Designing a minibinder against phosphoglycolate phosphatase

The target is phosphoglycolate phosphatase from the Nitrospinae/Tectomicrobia group.

Target sequence: MTERVHVLLFDVDGTLLLSGGAGRRALDGAFEELFGVPEAMKGISPNGLTDSIICREMFRTHLKREGTGEECDRLLDRYAGLLGWAVDESEAFTLMPGIPALLEALSIRPDVILGLGTGNIEQGARIKLGRAGLNRYFSFGGFGCDAAERAPLIEVGFRRGENIAEKTHPGAEAVRWVIGDTQYDVEAGRACGARVVAVATGGVGREALSEAKPDYLFADFSEPEGFMSMLDEAGPRPGAPPALPDR

Starting binder sequence: MEELKKEFLELAEKYYEELIENGDGSGEEYYALDKFIEKLNAEEHYELFQALQEEFPGKEYYEEISSLFY

Predicted complex (target, then binder):
Amino acid sequence: MTERVHVLLFDVDGTLLLSGGAGRRALDGAFEELFGVPEAMKGISPNGLTDSIICREMFRTHLKREGTGEECDRLLDRYAGLLGWAVDESEAFTLMPGIPALLEALSIRPDVILGLGTGNIEQGARIKLGRAGLNRYFSFGGFGCDAAERAPLIEVGFRRGENIAEKTHPGAEAVRWVIGDTQYDVEAGRACGARVVAVATGGVGREALSEAKPDYLFADFSEPEGFMSMLDEAGPRPGAPPALPDR
Amino acid sequence: MEELKKEFLELAEKYYEELIENGDGSGEEYYALDKFIEKLNAEEHYELFQALQEEFPGKEYYEEISSLFY
Repeated sequence: MTERVHVLLFDVDGTLLLSGGAGRRALDGAFEELFGVPEAMKGISPNGLTDSIICREMFRTHLKREGTGEECDRLLDRYAGLLGWAVDESEAFTLMPGIPALLEALSIRPDVILGLGTGNIEQGARIKLGRAGLNRYFSFGGFGCDAAERAPLIEVGFRRGENIAEKTHPGAEAVRWVIGDTQYDVEAGRACGARVVAVATGGVGREALSEAKPDYLFADFSEPEGFMSMLDEAGPRPGAPPALPDR
Repeated sequence: MEELKKEFLELAEKYYEELIENGDGSGEEYYALDKFIEKLNAEEHYELFQALQEEFPGKEYYEEISSLFY
């Protein structure tokens, strides 16, 4: 009998929380301080982008040149330095519906391994999650600092989660899941052989998410039993043979 | 909440029109909407984020406007 363990990678912004613009304000502040251009996030849609790609878009849009890797690193270091303050002062900071109850329910399942799959650099993700008291649920992830493109960072996150799974459930089949609020989560998860759970709590409309053809689509996570049923009933990813080691 | 939602949608429409007309959104409309969103409490913020999704889905610049909430 093949035991299964579910490795779940959650996106942050629009899936777990909204920072109330704190991320944007911290990036704006950092870019103004370093490069003299105020409000440089204006004109940039961050959905699906890693922090490093957002940085390059800020240079391209407002300075009309490519930013160097060193310039992006400096920008993100300063961004992280401003983000803690911006998040702490954000009265509009919001958890998505049902997230605390969902994460608590998932955290007590012996067949679930929780991680992050996010375009945020790790420090930024940890600052945002710290405000909401959610860091305790996520011991690992794939982050924007792991790769510039979303599918590669998601793969890094899965490799880390599968390493944990091998230690806690030796011989079990690891089932990959990406949970996110944009079509970019759907695309990246599919490229990594994951089941893709879309949730319509972010900036992309429900119809557009449906058009990306996720494996599952939720309005929100206010009823965590639906998520649990999904995990209990999920079969192998279509087209993939099960990996069936002994227990 | 209904009065706040009406005020918000009027600001969002002005910013959307600025983006369509100018392509960069650098005017007073961007600033006004940004400051409006900054002052929201958590419940108001989420409710207005959802209202935006209902009123502007599929429009050019929708993701830029929605990003002000992130």

All structures and binding outcomes described here are computed predictions, and none has been measured.

The first mutant, Q50Y in binder helix 3, scores about level with the starting sequence, which remains the working design. Neither glutamine nor tyrosine makes a lasting target contact here.

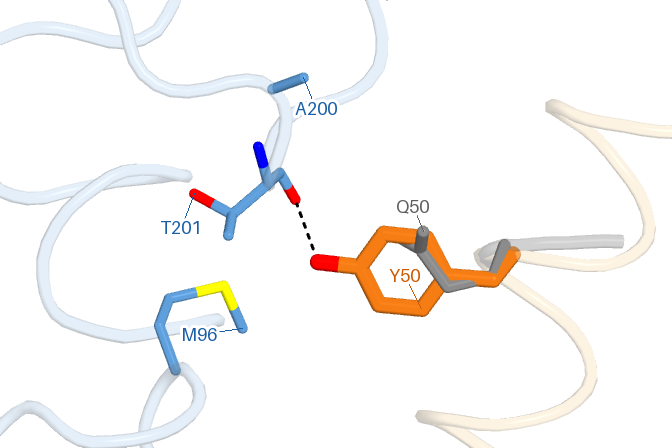
Q50Y with the old side chain in gray, the new in orange, and target Met96, Ala200 and Thr201 in blue. In every panel, a dashed line is a polar contact in that particular model; the discussion ignores those that don't recur across predictions.

A mutant combining G25Y, Y30K, Y46E and E64R is predicted to bind far more weakly. Binder Tyr30 originally lies against target Glu39 and Lys42, and Tyr46 against target Met96 and Pro97. Trading these rings for charges may cost packing, but the mutant cannot be placed reliably, and no single substitution can be blamed.

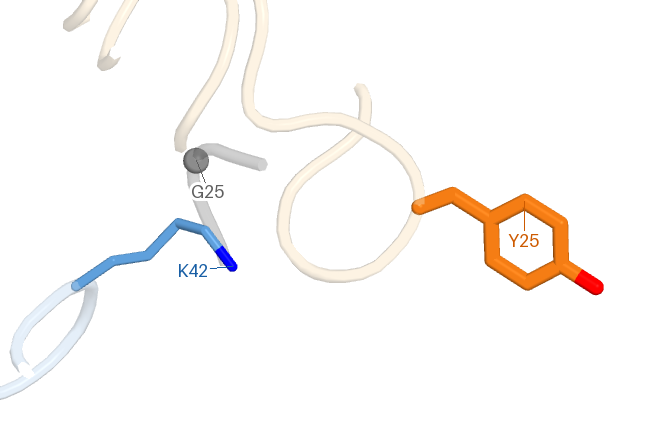
G25Y, overlaid on the earlier design's pose, with target Lys42.

E38D, in helix 2, is inferior by the score. Binder Glu38 rests against target Arg25. Aspartate keeps the charge but is one carbon shorter, so reach may matter, although the mutant's position is uncertain.

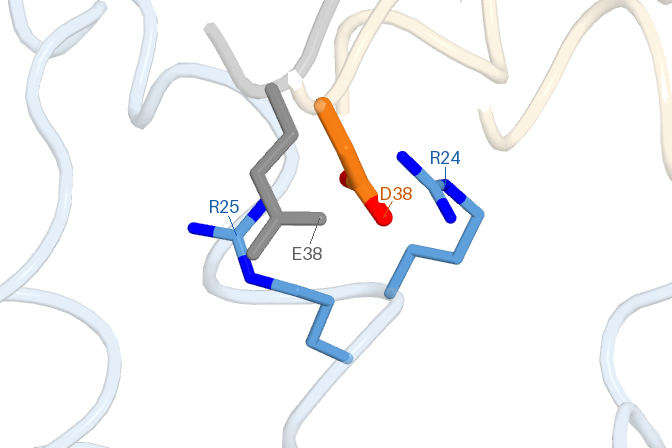
E38D with target Arg24 and Arg25.

Together, D34N, Q53E, Y62W and L68V weaken predicted binding. The original residues supply a salt bridge and other contacts to target Arg24, and hydrogen bonds to the backbone of target Gly202 and Gly203. Neutralizing binder Asp34 is one plausible cost, but there is no dependable model of the complex.

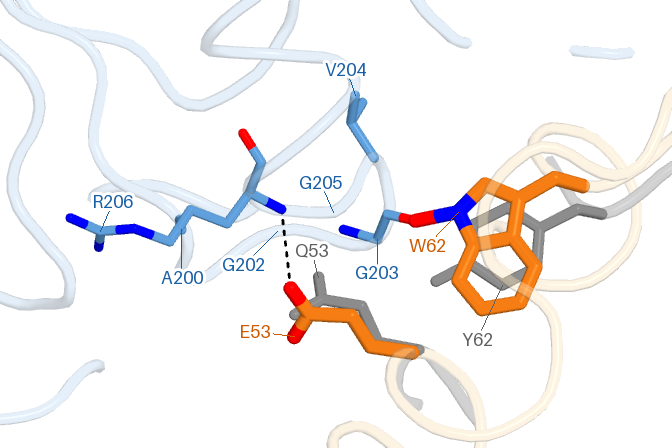
Q53E and Y62W with target Ala200 and Gly202 through Arg206.

Y62Q, in helix 4, leaves predicted binding about the same. The tyrosine lies against target Gly203 and hydrogen-bonds to its backbone, whereas glutamine only grazes it, suggesting that these contacts are dispensable.

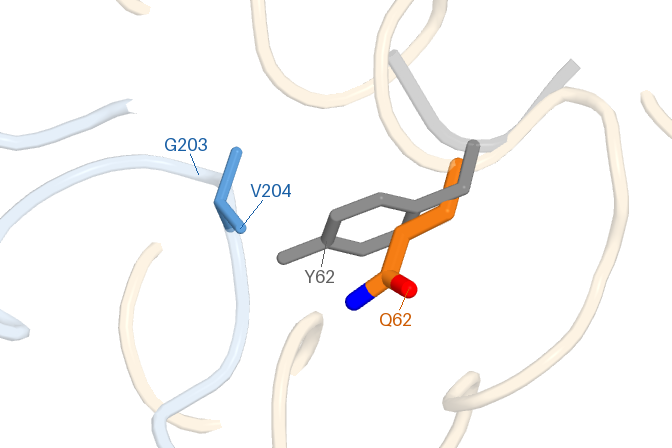
Y62Q with target Gly203 and Val204.

The mutant carrying Y30I, D34N, N41F and Y70F is far inferior by the score. It removes the ring beside target Glu39 and Lys42, the charge paired with target Arg24, and the hydroxyl bonded to target Gly203, while enlarging a loop residue near target Ala92. Its placement is too uncertain to explain the decline.

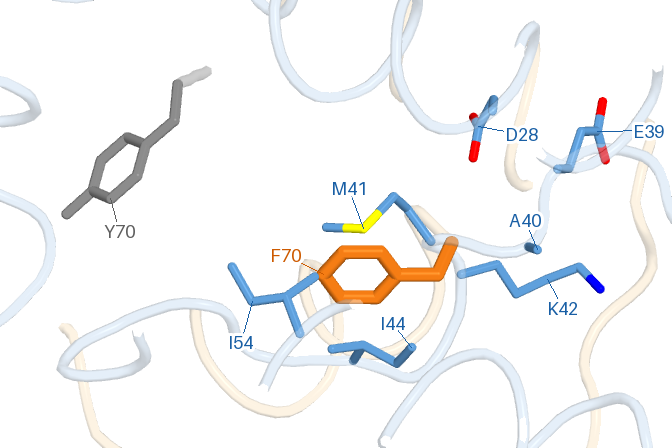
Y70F, overlaid on the earlier design's pose, with target residues including Asp28, Glu39 and Lys42.

With Y62H, the score hardly moves. Histidine preserves the hydrogen bond to target Gly203 without the tyrosine's packing, again pointing to a tolerant position.

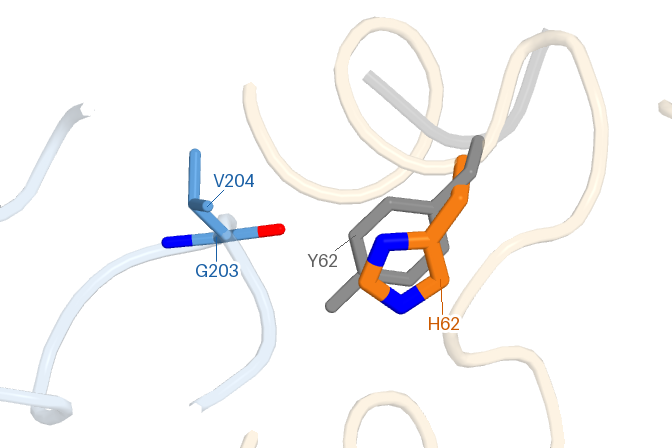
Y62H with target Gly203 and Val204.

A42N, in helix 3, is predicted to bind about as tightly as the working design. A hydrogen bond to target Thr94 disappears, but the one to target Glu91 survives, probably because it joins backbone to backbone.

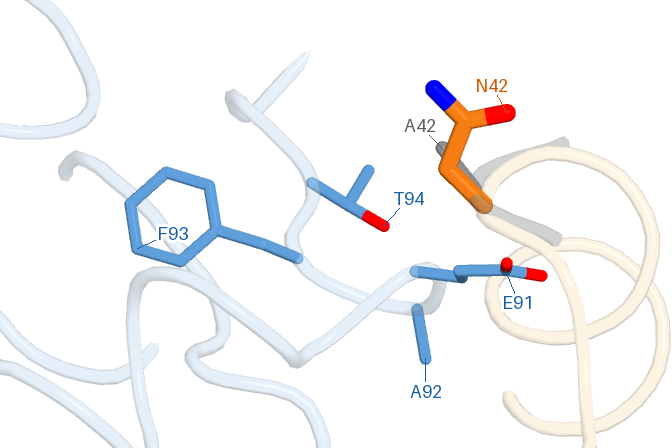
A42N with target Glu91 through Thr94.

S66K, in helix 4, makes no appreciable difference to the score. The longer lysine settles against target Gly203, which serine only brushes, but the added contact brings no evident benefit.

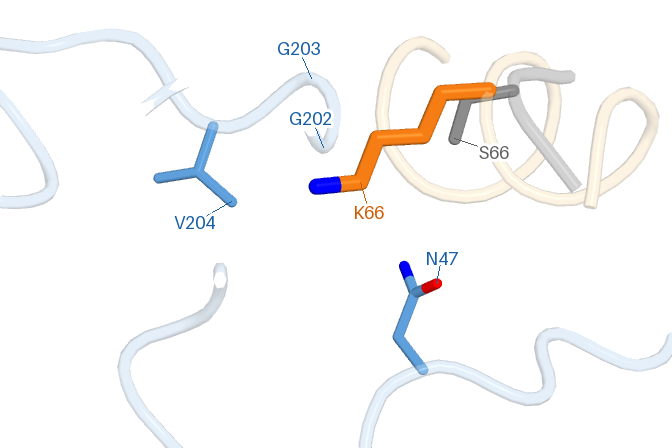
S66K with target Asn47 and Gly202 through Val204.

Combining S26T, D34E, L68Y and Y70A gives weaker predicted binding, so the working design is still the starting sequence. Binder Asp34 and Leu68 both meet target Arg24, while Tyr70 lies against target Asp13. Alanine may leave a gap at the latter site, but no reliable arrangement emerges to confirm this.

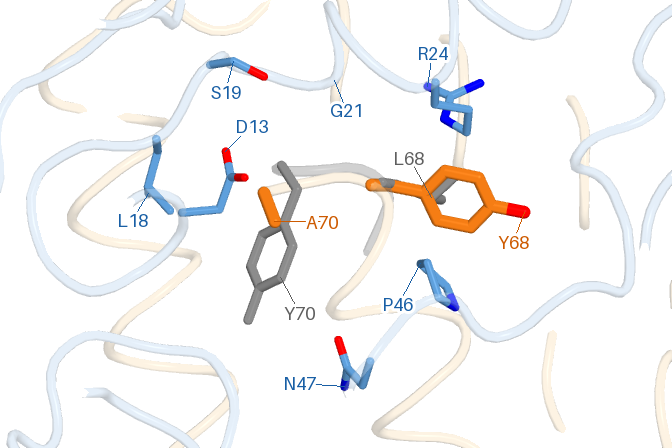
Y70A and L68Y with target residues including Asp13, Ser19 and Arg24.

L68F, in helix 4, is predicted to bind far more tightly and becomes the working design. Like leucine, phenylalanine rests against target Arg24, although the backbone hydrogen bond to that residue is lost. Elsewhere, binder Glu64 gains a hydrogen bond to target Ser45, and binder Tyr62 loses its bond to target Gly203. A flat ring may suit arginine's planar charged group better than a branched chain does. Tyrosine also offers a ring, but its hydroxyl or the accompanying substitutions may have masked any benefit in the preceding mutant.

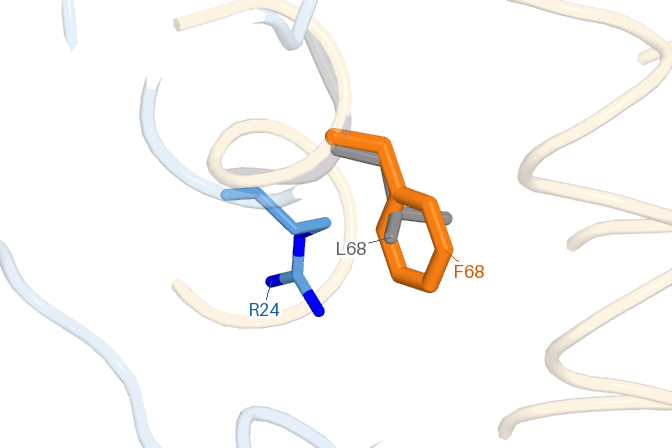
L68F with target Arg24.

Y31K, in helix 2, scores about the same as this new working design. Lysine forms a salt bridge with target Glu39, which tyrosine scarcely reaches. Binder Glu64 meanwhile loses its bond to target Ser45, perhaps offsetting the gain.

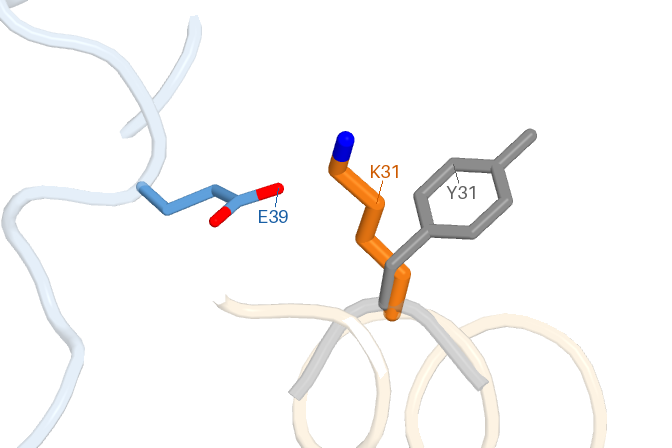
Y31K with target Glu39.

Predicted binding is weaker with H45I, in helix 3. Histidine contacts target Leu18, Gly20 and Ala92 and hydrogen-bonds to the Ala92 backbone. Isoleucine touches target Ala92 and Thr94 but cannot make that bond, and binder Tyr70 also loses bonds to target Ser19 and Gly203. The position appears to prefer a hydrogen-bond donor.

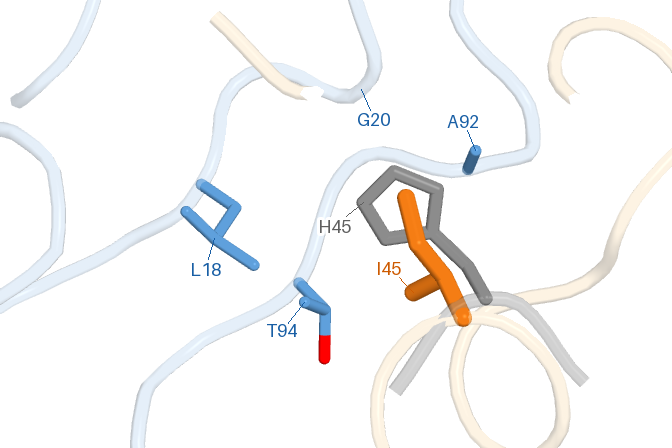
H45I with target Leu18, Gly20, Ala92 and Thr94.

S26N, Y30E, E63P and S66Y together are far inferior by the score. In the working design, Tyr30 spreads across target Arg24, Asp28, Glu39, Met41 and Lys42, hydrogen-bonding to the first two. Glutamate pairs with Arg24 but puts negative charge beside Glu39. Proline gives up packing against target Asn47 and Val204 and may distort helix 4. Either change could outweigh the new bond from binder Tyr66 to target Gly203.

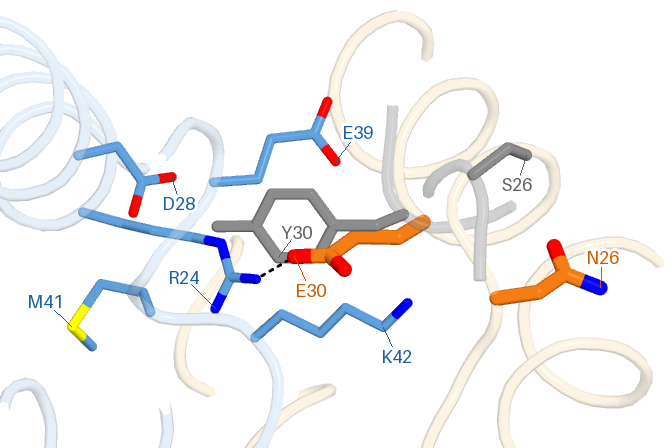
Y30E and S26N with target Arg24, Asp28, Glu39, Met41 and Lys42.

Q53K, in helix 3, is superior by the score and joins L68F in the working design. Glutamine bonds to the backbone of target Thr201 and Gly202. Lysine bonds to that of Ala200 and Gly202 and also lies along Gly203 and Gly205. Its length and positive tip probably suit the carbonyl oxygens of this target loop. Binder Gln50 takes over the bond to Thr201.

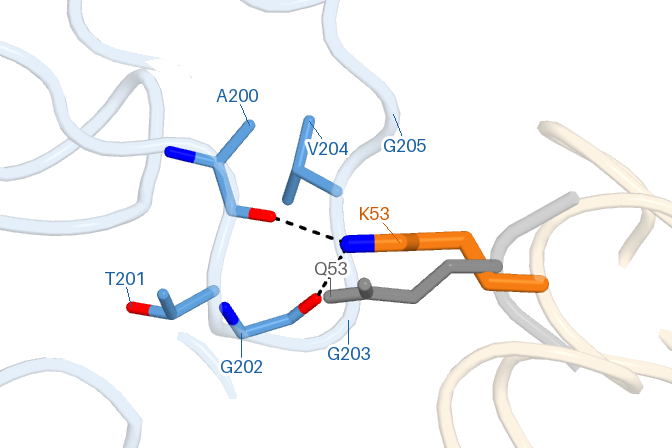
Q53K with target Ala200 through Gly205.

The helix 2 mutant Y30R is predicted to bind far more weakly. Arginine replaces tyrosine's hydrogen bond to target Asp28 with a salt bridge, but brings positive charge near target Arg24, and binder Asp34 loses its salt bridge to target Arg25. This patch carries both charges, so either charge on the binder may meet repulsion that neutral tyrosine avoids.

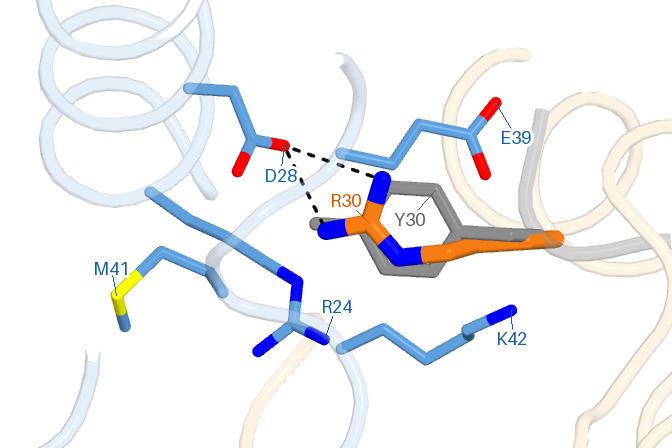
Y30R with target Arg24, Asp28, Glu39, Met41 and Lys42.

A mutant with G27Y, Y46W, F49W and K53L is inferior by the score. The tryptophans retain most of the earlier packing, Trp49 adds a bond to target Thr201, and binder Tyr27 leans on target Glu39 and Lys42. Leucine, however, loses lysine's bonds to target Ala200 and Gly202. That loss is a plausible cause, though it is not tested alone.

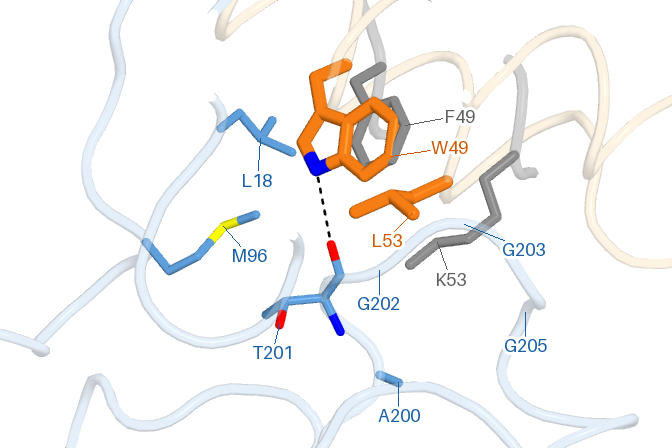
F49W and K53L with target residues including Leu18 and Ala200 through Gly203.

The combination of D24I, G27S, H45N and Y70I is predicted to bind more tightly and is carried forward. In a binder loop, Ile24 rests against target Lys42 where aspartate made a backbone hydrogen bond. Binder Ser27 bonds to target Glu39 and Lys42, which glycine hardly reached. Binder Asn45 packs less widely than histidine but keeps the bond to target Ala92, consistent with a preference for a donor. At the binder's end, Ile70 loses the bond to target Gly203, keeps contact with target Asp13 and Ser19, and adds a backbone bond to target Gly20. The gain cannot be assigned to any one substitution.

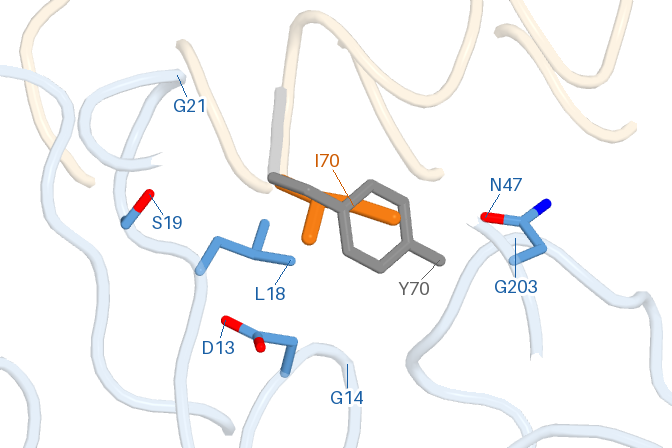
Y70I with target residues including Asp13, Leu18, Ser19 and Gly203.

The best design overall carries D24I, G27S, H45N, Q53K, L68F and Y70I. It is predicted to bind far more tightly than the start, with a confidently modelled interface.

Final binder sequence: MEELKKEFLELAEKYYEELIENGIGSSEEYYALDKFIEKLNAEENYELFQALKEEFPGKEYYEEISSFFI

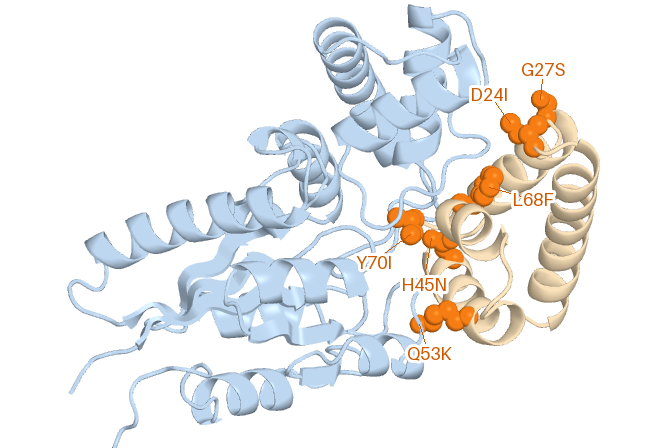
The final complex, with the target pale blue, the binder pale orange and side chains that differ from the start as orange spheres.

The predictions most clearly favor phenylalanine at binder position 68 against target Arg24, lysine at 53 to reach the backbone of target Ala200 and Gly202, and neutral tyrosine at 30 among the target's mixed charges. They also favor a hydrogen-bond donor at 45 for target Ala92, and glutamate over aspartate at 38.

Less direct evidence supports binder Asp34 for pairing with target Arg24 and Arg25, aromatic Tyr46 against target Met96 and Pro97, and Phe49 against target Leu18. Binder Ile24, Ser27, Asn45 and Ile70 are favored as a set, while backbone hydrogen bonds hold positions 40, 42, 69 and 70. Positions 31, 42, 50, 62 and 66 tolerate the single substitutions tried without a clear gain. The predictions argue against a charge at 30, a purely hydrophobic side chain at 45 or probably 53, and any new salt bridge that also brings like charges together.